# Mutating a minibinder against Brassica prefoldin subunit 1

The binder covers a surface of Brassica prefoldin subunit 1 where a pair of β-strands lies beside two helices. The strands offer backbone hydrogen bonds and aromatic side chains, while the helices present leucines among polar and charged residues.

Target sequence: MADEATRTAFLEIQASMIDLTGKLKQVQTQMRNKEGDRKRAYLTLEELRPLPPHTNTYKSIEREFLLEPKTVLEGEQEQKLKDSEATIASLQEKALN

Starting binder, 67 residues: SSYILLMIDGNILAKVEAEDKPGLIFSTTDDNGNKIDIELEIKDDKLESVKLNGVEQKIRTPEEAEQ

Predicted structure:
Amino acid sequence: MADEATRTAFLEIQASMIDLTGKLKQVQTQMRNKEGDRKRAYLTLEELRPLPPHTNTYKSIEREFLLEPKTVLEGEQEQKLKDSEATIASLQEKALN
Amino acid sequence: SSYILLMIDGNILAKVEAEDKPGLIFSTTDDNGNKIDIELEIKDDKLESVKLNGVEQKIRTPEEAEQ
Repeated sequence: MADEATRTAFLEIQASMIDLTGKLKQVQTQMRNKEGDRKRAYLTLEELRPLPPHTNTYKSIEREFLLEPKTVLEGEQEQKLKDSEATIASLQEKALN
Repeated sequence: SSYILLMIDGNILAKVEAEDKPGLIFSTTDDNGNKIDIELEIKDDKLESVKLNGVEQKIRTPEEAEQ
């Protein structure tokens, strides 16, 4: 009974350590991906800034190009930037704990 | 002079001057390093037609996209 309980506790600790290591690796991967998303949104906004306000922008969706006003596209990229920054901050907190 | 901007997967695929073009052909590279051959026609500051790697793409306005 005591030997079995000790063996069970040891196996549970091992499983928890393997699980925690996997979760940490997943967080690190998610963070790298979101940093890429953030940089891309930032660079897109920098490219859009100097363009005339009535620039015709065509966004590809499912093998179609949709005409989208520049201001709408800027709003979408600003939201994407904001969301990626929030996700990175959340992932950074996870990685520290 | 104004511009026309083509976007794919959140990236700028091409930025071209919006002057009338009966046929403009050029190539670019996507984020994965894949070559994309672009053929486009511009009239009246608007994209009249576009082909990606020889495949014609439909062009829609926001009103049409809601239908």

All complexes here are modeled, and the binding outcomes drawn from them are predictions, not measurements.

At the start, binder strand 1 pairs with the backbone of target Asn56, Tyr58 and Ser60, and binder strand 6 pairs with target Phe65 and Leu67. Each variant mutates the working design, meaning the best binder so far.

## Leucine in place of Met7

With this strand 1 mutation, the modeled association with the target seems to improve. Leucine keeps methionine's backbone hydrogen bonds to target Tyr58 and Ser60 and its contact with target Leu73, but leaves target Lys59. Binder Lys58 gains a backbone bond to target Arg63. The less flexible leucine may help settle the strand, and it joins the working design.

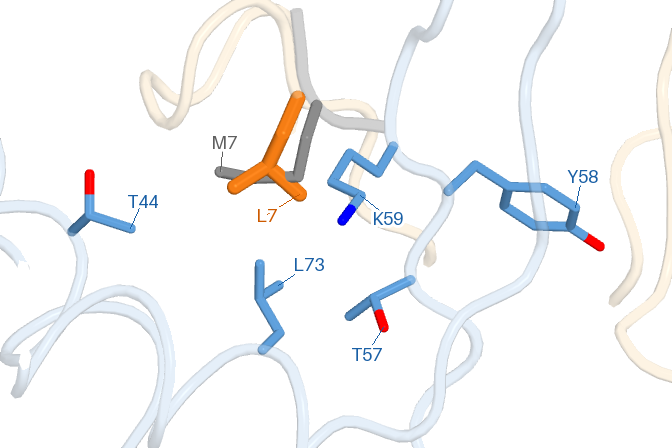
Leucine in place of Met7, with the old side chain gray, the new one orange, and target residues including Lys59 and Leu73 blue. Dashes in these pictures mark polar contacts in a single prediction; the text goes by what most predictions agree on, which may be fewer bonds.

## Tyrosine in place of Ile4, glutamate in place of Gln57

When this pair enters the working design, predicted binding declines sharply. Binder Ile4, on strand 1, normally rests on target Tyr58, and loop residue Gln57 on target Arg63 and Phe65. The variant cannot be placed reliably on the target, so its contacts offer no explanation. Both mutations are dropped.

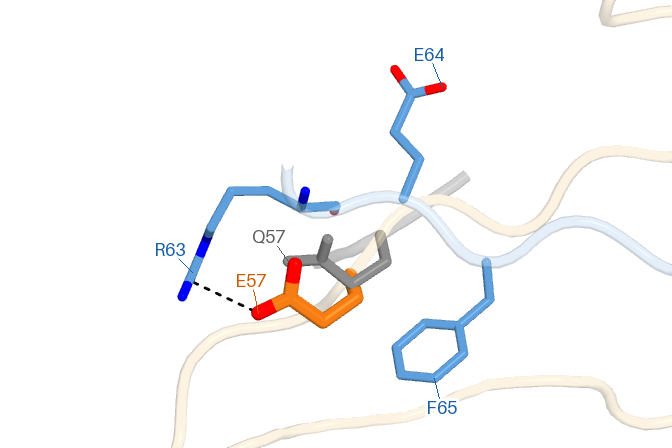
Glutamate in place of Gln57, with target Arg63, Glu64 and Phe65.

## Glutamate in place of both Leu52 and Lys58

This variant's predicted affinity decreases, and it is set aside. On binder strand 5, position 52 loses its contact with target Phe65. On strand 6, position 58 keeps its backbone bond to target Phe65 but loses target Arg63 and Glu64. A carboxylate is probably a poor neighbor for either an aromatic face or another glutamate, though the two effects cannot be separated.

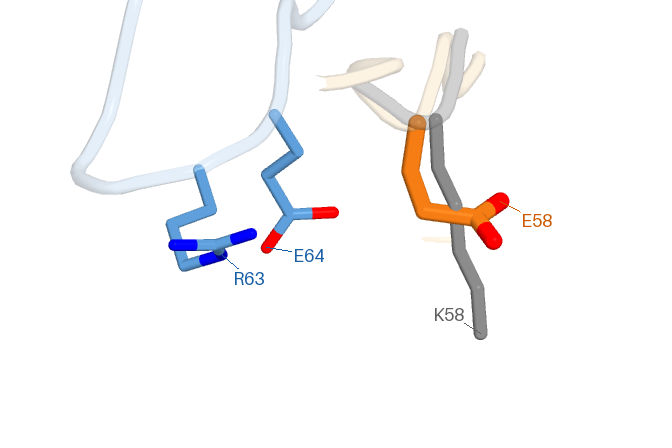
Glutamate in place of Lys58, with target Arg63 and Glu64.

## Phenylalanine in place of both Leu7 and Leu52, isoleucine in place of Val55

According to the prediction, this variant binds worse than the working design. Binder Phe7 reaches further than leucine, adding target Thr44, Lys59 and Gln77, and binder Phe52 stays on target Phe65. However, binder loop position 55 loses its glancing contact with target Arg63, and binder Gln57 and Lys58 also release that arginine. These losses may outweigh the added packing. Nothing is kept.

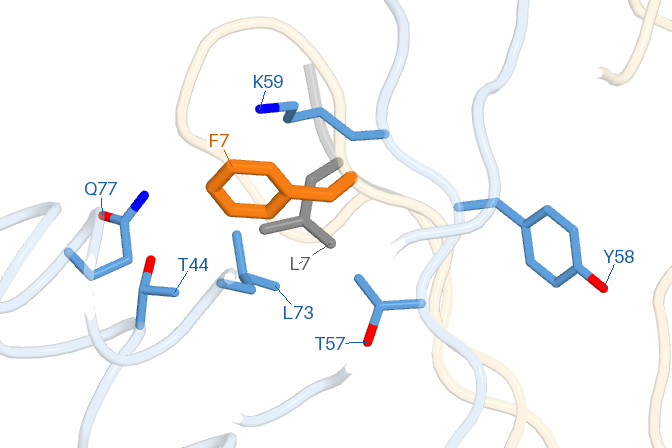
Phenylalanine in place of Leu7, with target Thr44, Lys59, Leu73 and Gln77.

## Lysine in place of Gln57

The computed annotation for this loop mutation is affinity-neutral. Lysine still lies against target Phe65 but leaves target Arg63, perhaps through charge repulsion. Binder Lys58 loses its bond to that arginine, while binder Leu6 regains target Tyr58. The changes may offset each other, and glutamine stays.

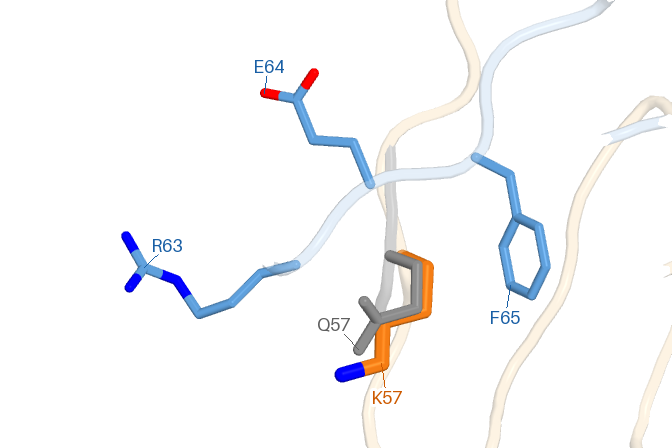
Lysine in place of Gln57, with target Arg63, Glu64 and Phe65.

## Methionine in place of Val50, arginine in place of Thr61

With these mutations, the modeled association seems to deteriorate. Binder position 50, on strand 5, still meets target Phe65, and loop position 61 still only grazes target Leu66 and Leu67. Despite gains elsewhere, binder Leu6 loses target Phe65, and binder Gln57 and Lys58 lose target Arg63. The longer methionine may crowd its neighbors. Neither mutation is retained.

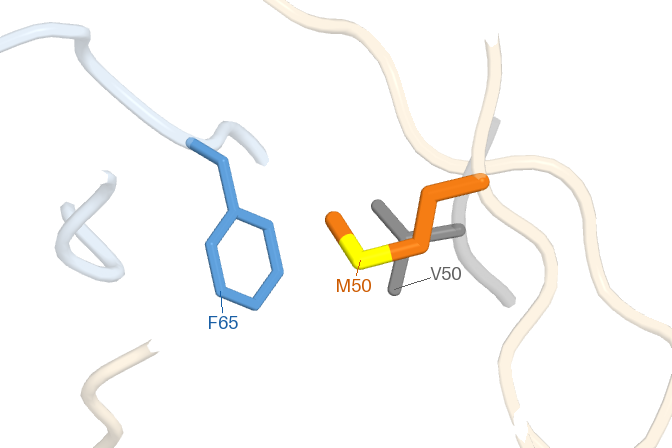
Methionine in place of Val50, with target Phe65.

## Leucine in place of Ile4, glutamate in place of Leu47, glycine in place of Lys58

When these three are introduced, predicted binding falls steeply, and the variant is discarded. No dependable complex emerges. In the working design, binder Ile4 and Leu47 cover target Tyr58, while binder Lys58 pairs with the target backbone. A charge against the ring and a flexible glycine within strand 6 are both plausible causes.

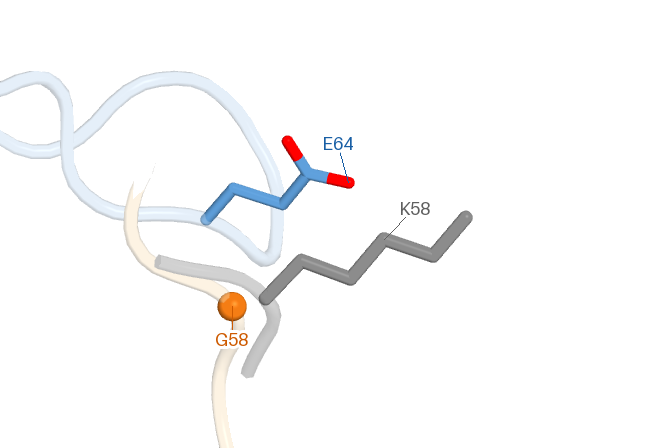
Glycine in place of Lys58, with target Glu64.

## Phenylalanine in place of Leu5, serine in place of Asp45

This variant's predicted affinity increases. On binder strand 1, Leu5 packs only against target Leu51 and Thr57. Phenylalanine also reaches target Thr44, Glu47, Leu48 and Leu73, with the backbone pairing intact. Binder Ser45 keeps the loop's backbone hydrogen bond to target Asn56.

Nearby, binder Leu7 shifts from target Leu73 to Thr44. The ring probably fills a largely hydrophobic hollow between the target's helices and strand, although serine may contribute too. Both mutations are carried forward.

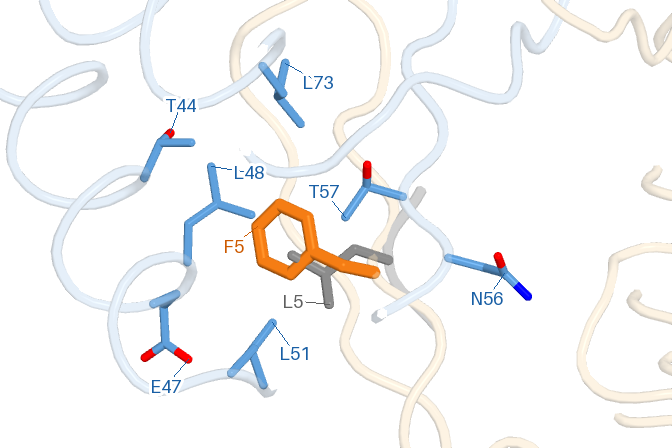
Phenylalanine in place of Leu5, with target Thr44, Glu47, Leu48, Leu51, Thr57 and Leu73.

## Valine in place of Ile59

According to the prediction, this variant binds about as well as the working design. On strand 6, isoleucine only brushes target Tyr58 and Phe65, whereas valine settles against the tyrosine. Binder Ile8 meanwhile loses target Ser60. The exchange appears even, and isoleucine remains.

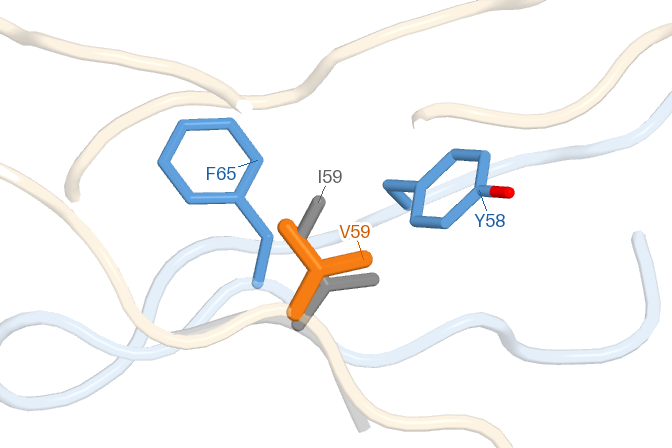
Valine in place of Ile59, with target Tyr58 and Phe65.

## Phenylalanine in place of Ile8, valine in place of Ile12, tyrosine in place of Gln57

The computed annotation for this trio is affinity-enhancing. Binder Phe8, on strand 1, retains target Ser60 and Phe65. On strand 2, where Ile12 has no stable contact, Val12 takes over target Thr44 and Glu47 from binder Leu13. Binder Tyr57 keeps target Arg63 and Phe65 and adds target Glu64.

The new rings may enclose target Phe65 more fully, but no single mutation can take the credit. All three enter the working design.

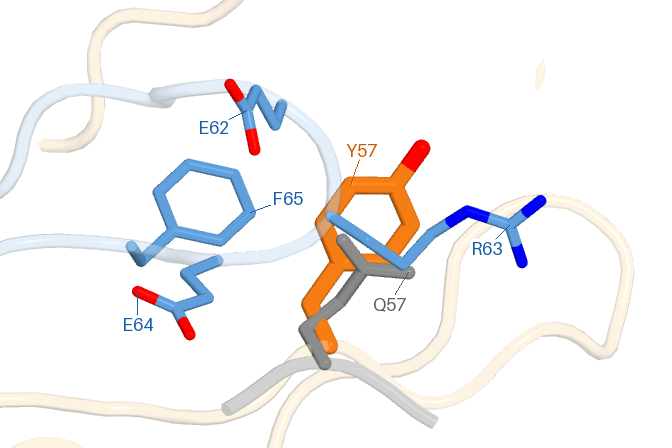
Tyrosine in place of Gln57, with target Glu62, Arg63, Glu64 and Phe65.

## Tyrosine in place of Ile4, alanine in place of Asp31, threonine in place of Leu47

With these mutations, the modeled association seems to weaken. Binder position 4 moves from target Tyr58 to Asn56, and alanine removes the loop's salt bridge to target Arg40. Binder Thr47 still touches and hydrogen-bonds to target Tyr58. Reduced cover of that ring or the missing salt bridge could explain the decline. The working design is unchanged.

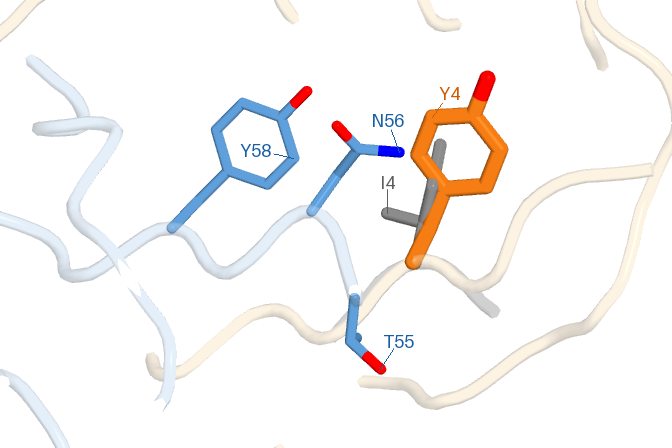
Tyrosine in place of Ile4, with target Thr55, Asn56 and Tyr58.

## Valine in place of Ile59, alongside Phe8 and Tyr57

When valine is introduced into this working design, predicted binding holds steady. Both side chains now rest on target Tyr58, and no other contact changes. Isoleucine's extra carbon appears dispensable, but valine brings no gain and is not adopted.

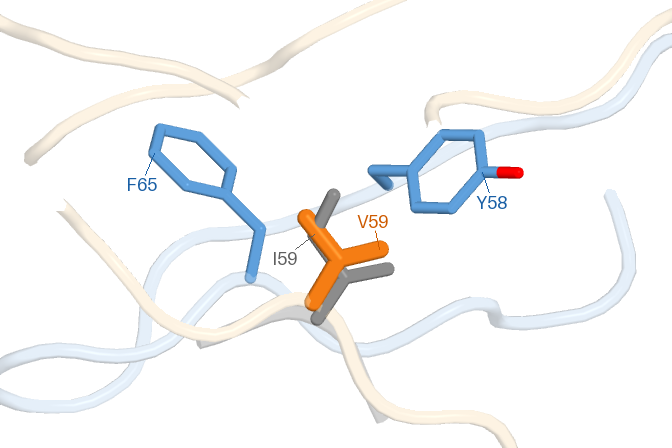
Valine in place of Ile59, with target Tyr58 and Phe65.

## Valine in place of Phe8, threonine in place of Val12

This variant's predicted affinity decreases. Binder Val8 keeps target Phe65 but no longer packs against target Ser60. Binder Thr12, similar to valine in shape but polar, yields target Thr44 and Glu47 to binder Leu13. Lost nonpolar surface at either position may be responsible, and both mutations are dropped.

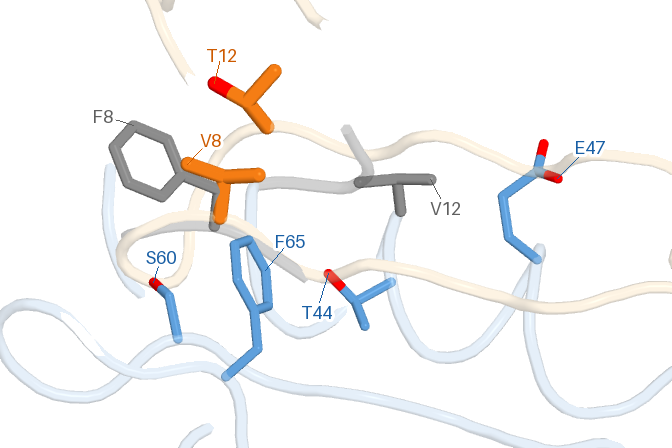
Valine in place of Phe8 and threonine in place of Val12, with target Thr44, Glu47, Ser60 and Phe65.

## Leucine in place of Phe5, isoleucine in place of both Phe8 and Val12

According to the prediction, this return to three starting residues binds worse than the working design. Packing at binder position 5 shrinks to target Leu51 and Thr57, and binder position 8 loses target Phe65. Binder Ile12 keeps valine's contacts here, which points toward the missing rings as the likelier cause. The variant is set aside.

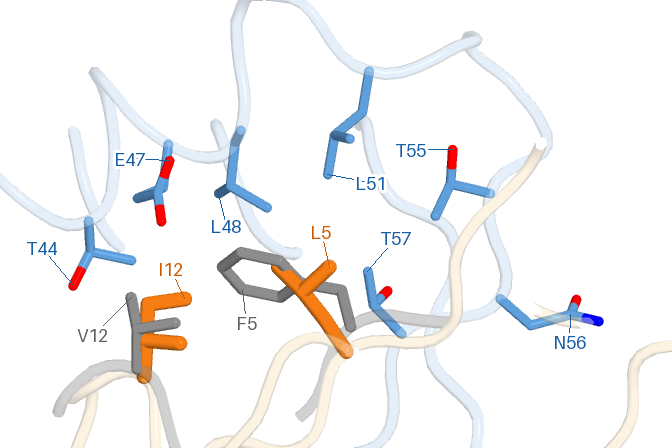
Leucine in place of Phe5 and isoleucine in place of Val12, with target Thr44, Glu47, Leu48 and Leu51.

## Glutamine in place of both Leu6 and Arg60, lysine in place of Leu52

The computed annotation is strongly affinity-reducing, and no trustworthy binding arrangement is found. In the working design, both leucines lie on target Phe65, binder Leu6 also meets target Tyr58, and binder Arg60 on strand 6 forms a salt bridge with target Glu64. The mutations presumably remove hydrophobic cover and charge pairing together. None is kept.

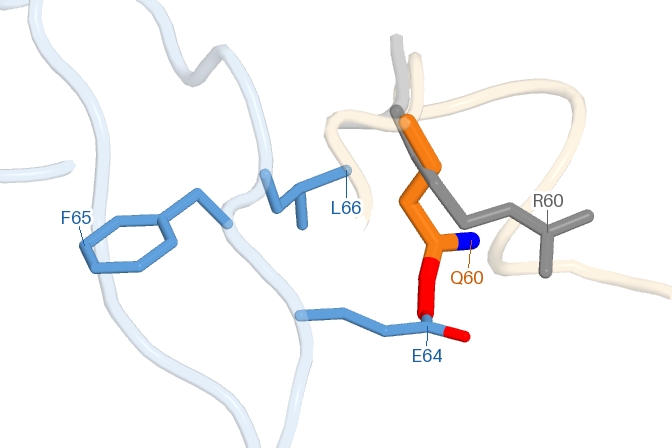
Glutamine in place of Arg60, with target Glu64, Phe65 and Leu66.

## Proline in place of Phe5, glutamine in place of Tyr57

With this pair, the modeled association seems to deteriorate greatly. Binder Pro5 loses the backbone bond to target Asn56, as expected for a residue without an amide hydrogen, along with packing against target Thr44, Glu47 and Leu73. Binder Gln57 gives up target Glu64. Since earlier working designs tolerate that glutamine, proline is the stronger suspect. Both are discarded.

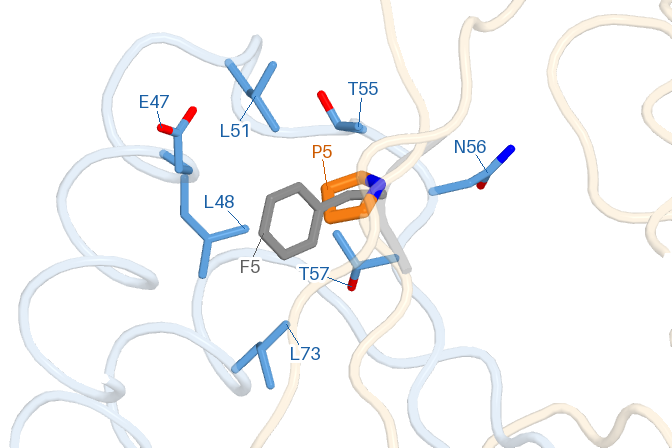
Proline in place of Phe5, with target Leu48, Leu51, Asn56 and Thr57.

## Glutamate in place of Lys15, leucine in place of Val55

When these two are introduced, predicted binding stays about level. Binder position 15, on strand 2, keeps target Leu51 but trades its salt bridge with target Glu47 for neighboring like charges. Binder Leu55 only skims target Arg63, which valine contacts properly. These contacts do not explain the neutral result, and the working design stands.

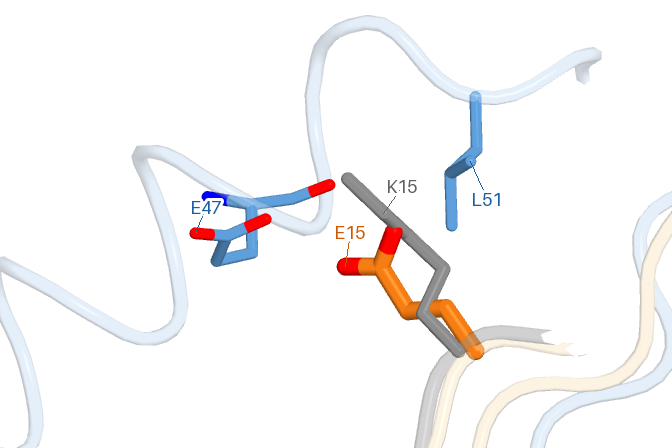
Glutamate in place of Lys15, with target Glu47 and Leu51.

## The resulting design

The best design overall is: SSYIFLLFDGNVLAKVEAEDKPGLIFSTTDDNGNKIDIELEIKDSKLESVKLNGVEYKIRTPEEAEQ

It carries phenylalanine in place of Leu5 and Ile8, leucine in place of Met7, valine in place of Ile12, serine in place of Asp45, and tyrosine in place of Gln57. It is predicted to bind far better than the starting binder, with a confidently modeled interface.

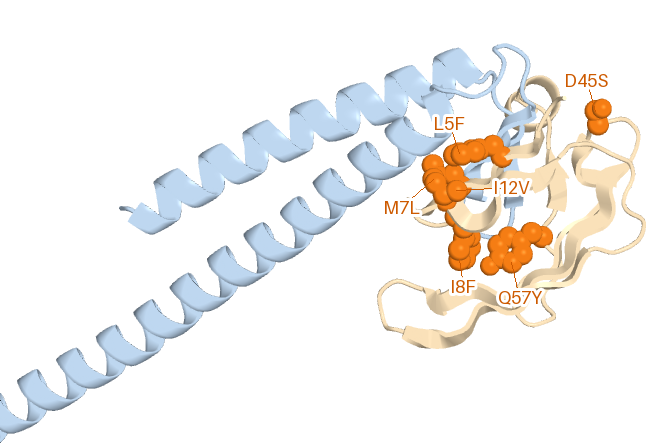
The final complex, with the target pale blue, the binder pale orange, and side chains that differ from the start as orange spheres.

## What this target wants from a binder

The predictions favor backbone pairing with both target strands, through binder positions 5 and 7 on one side and 58 and 60 on the other. Toward the target's helices, they favor phenylalanine at binder position 5, leucine at 7 and a branched nonpolar residue at 12.

They also favor hydrophobic cover of target Tyr58 and Phe65 by binder positions 4, 6, 47, 50 and 52, with aromatic rings at 8 and 57 and either isoleucine or valine at 59. Among the retained mutations, only leucine at 7 is tested alone.

Binder Asp31 and Arg60 seem worth keeping for their salt bridges to target Arg40 and Glu64, while the bridge from binder Lys15 appears expendable. On the evidence of combined mutations, the predictions disfavor proline or glycine in the pairing strands, tyrosine at binder position 4, and polar or charged replacements for the leucines covering the target's aromatic rings.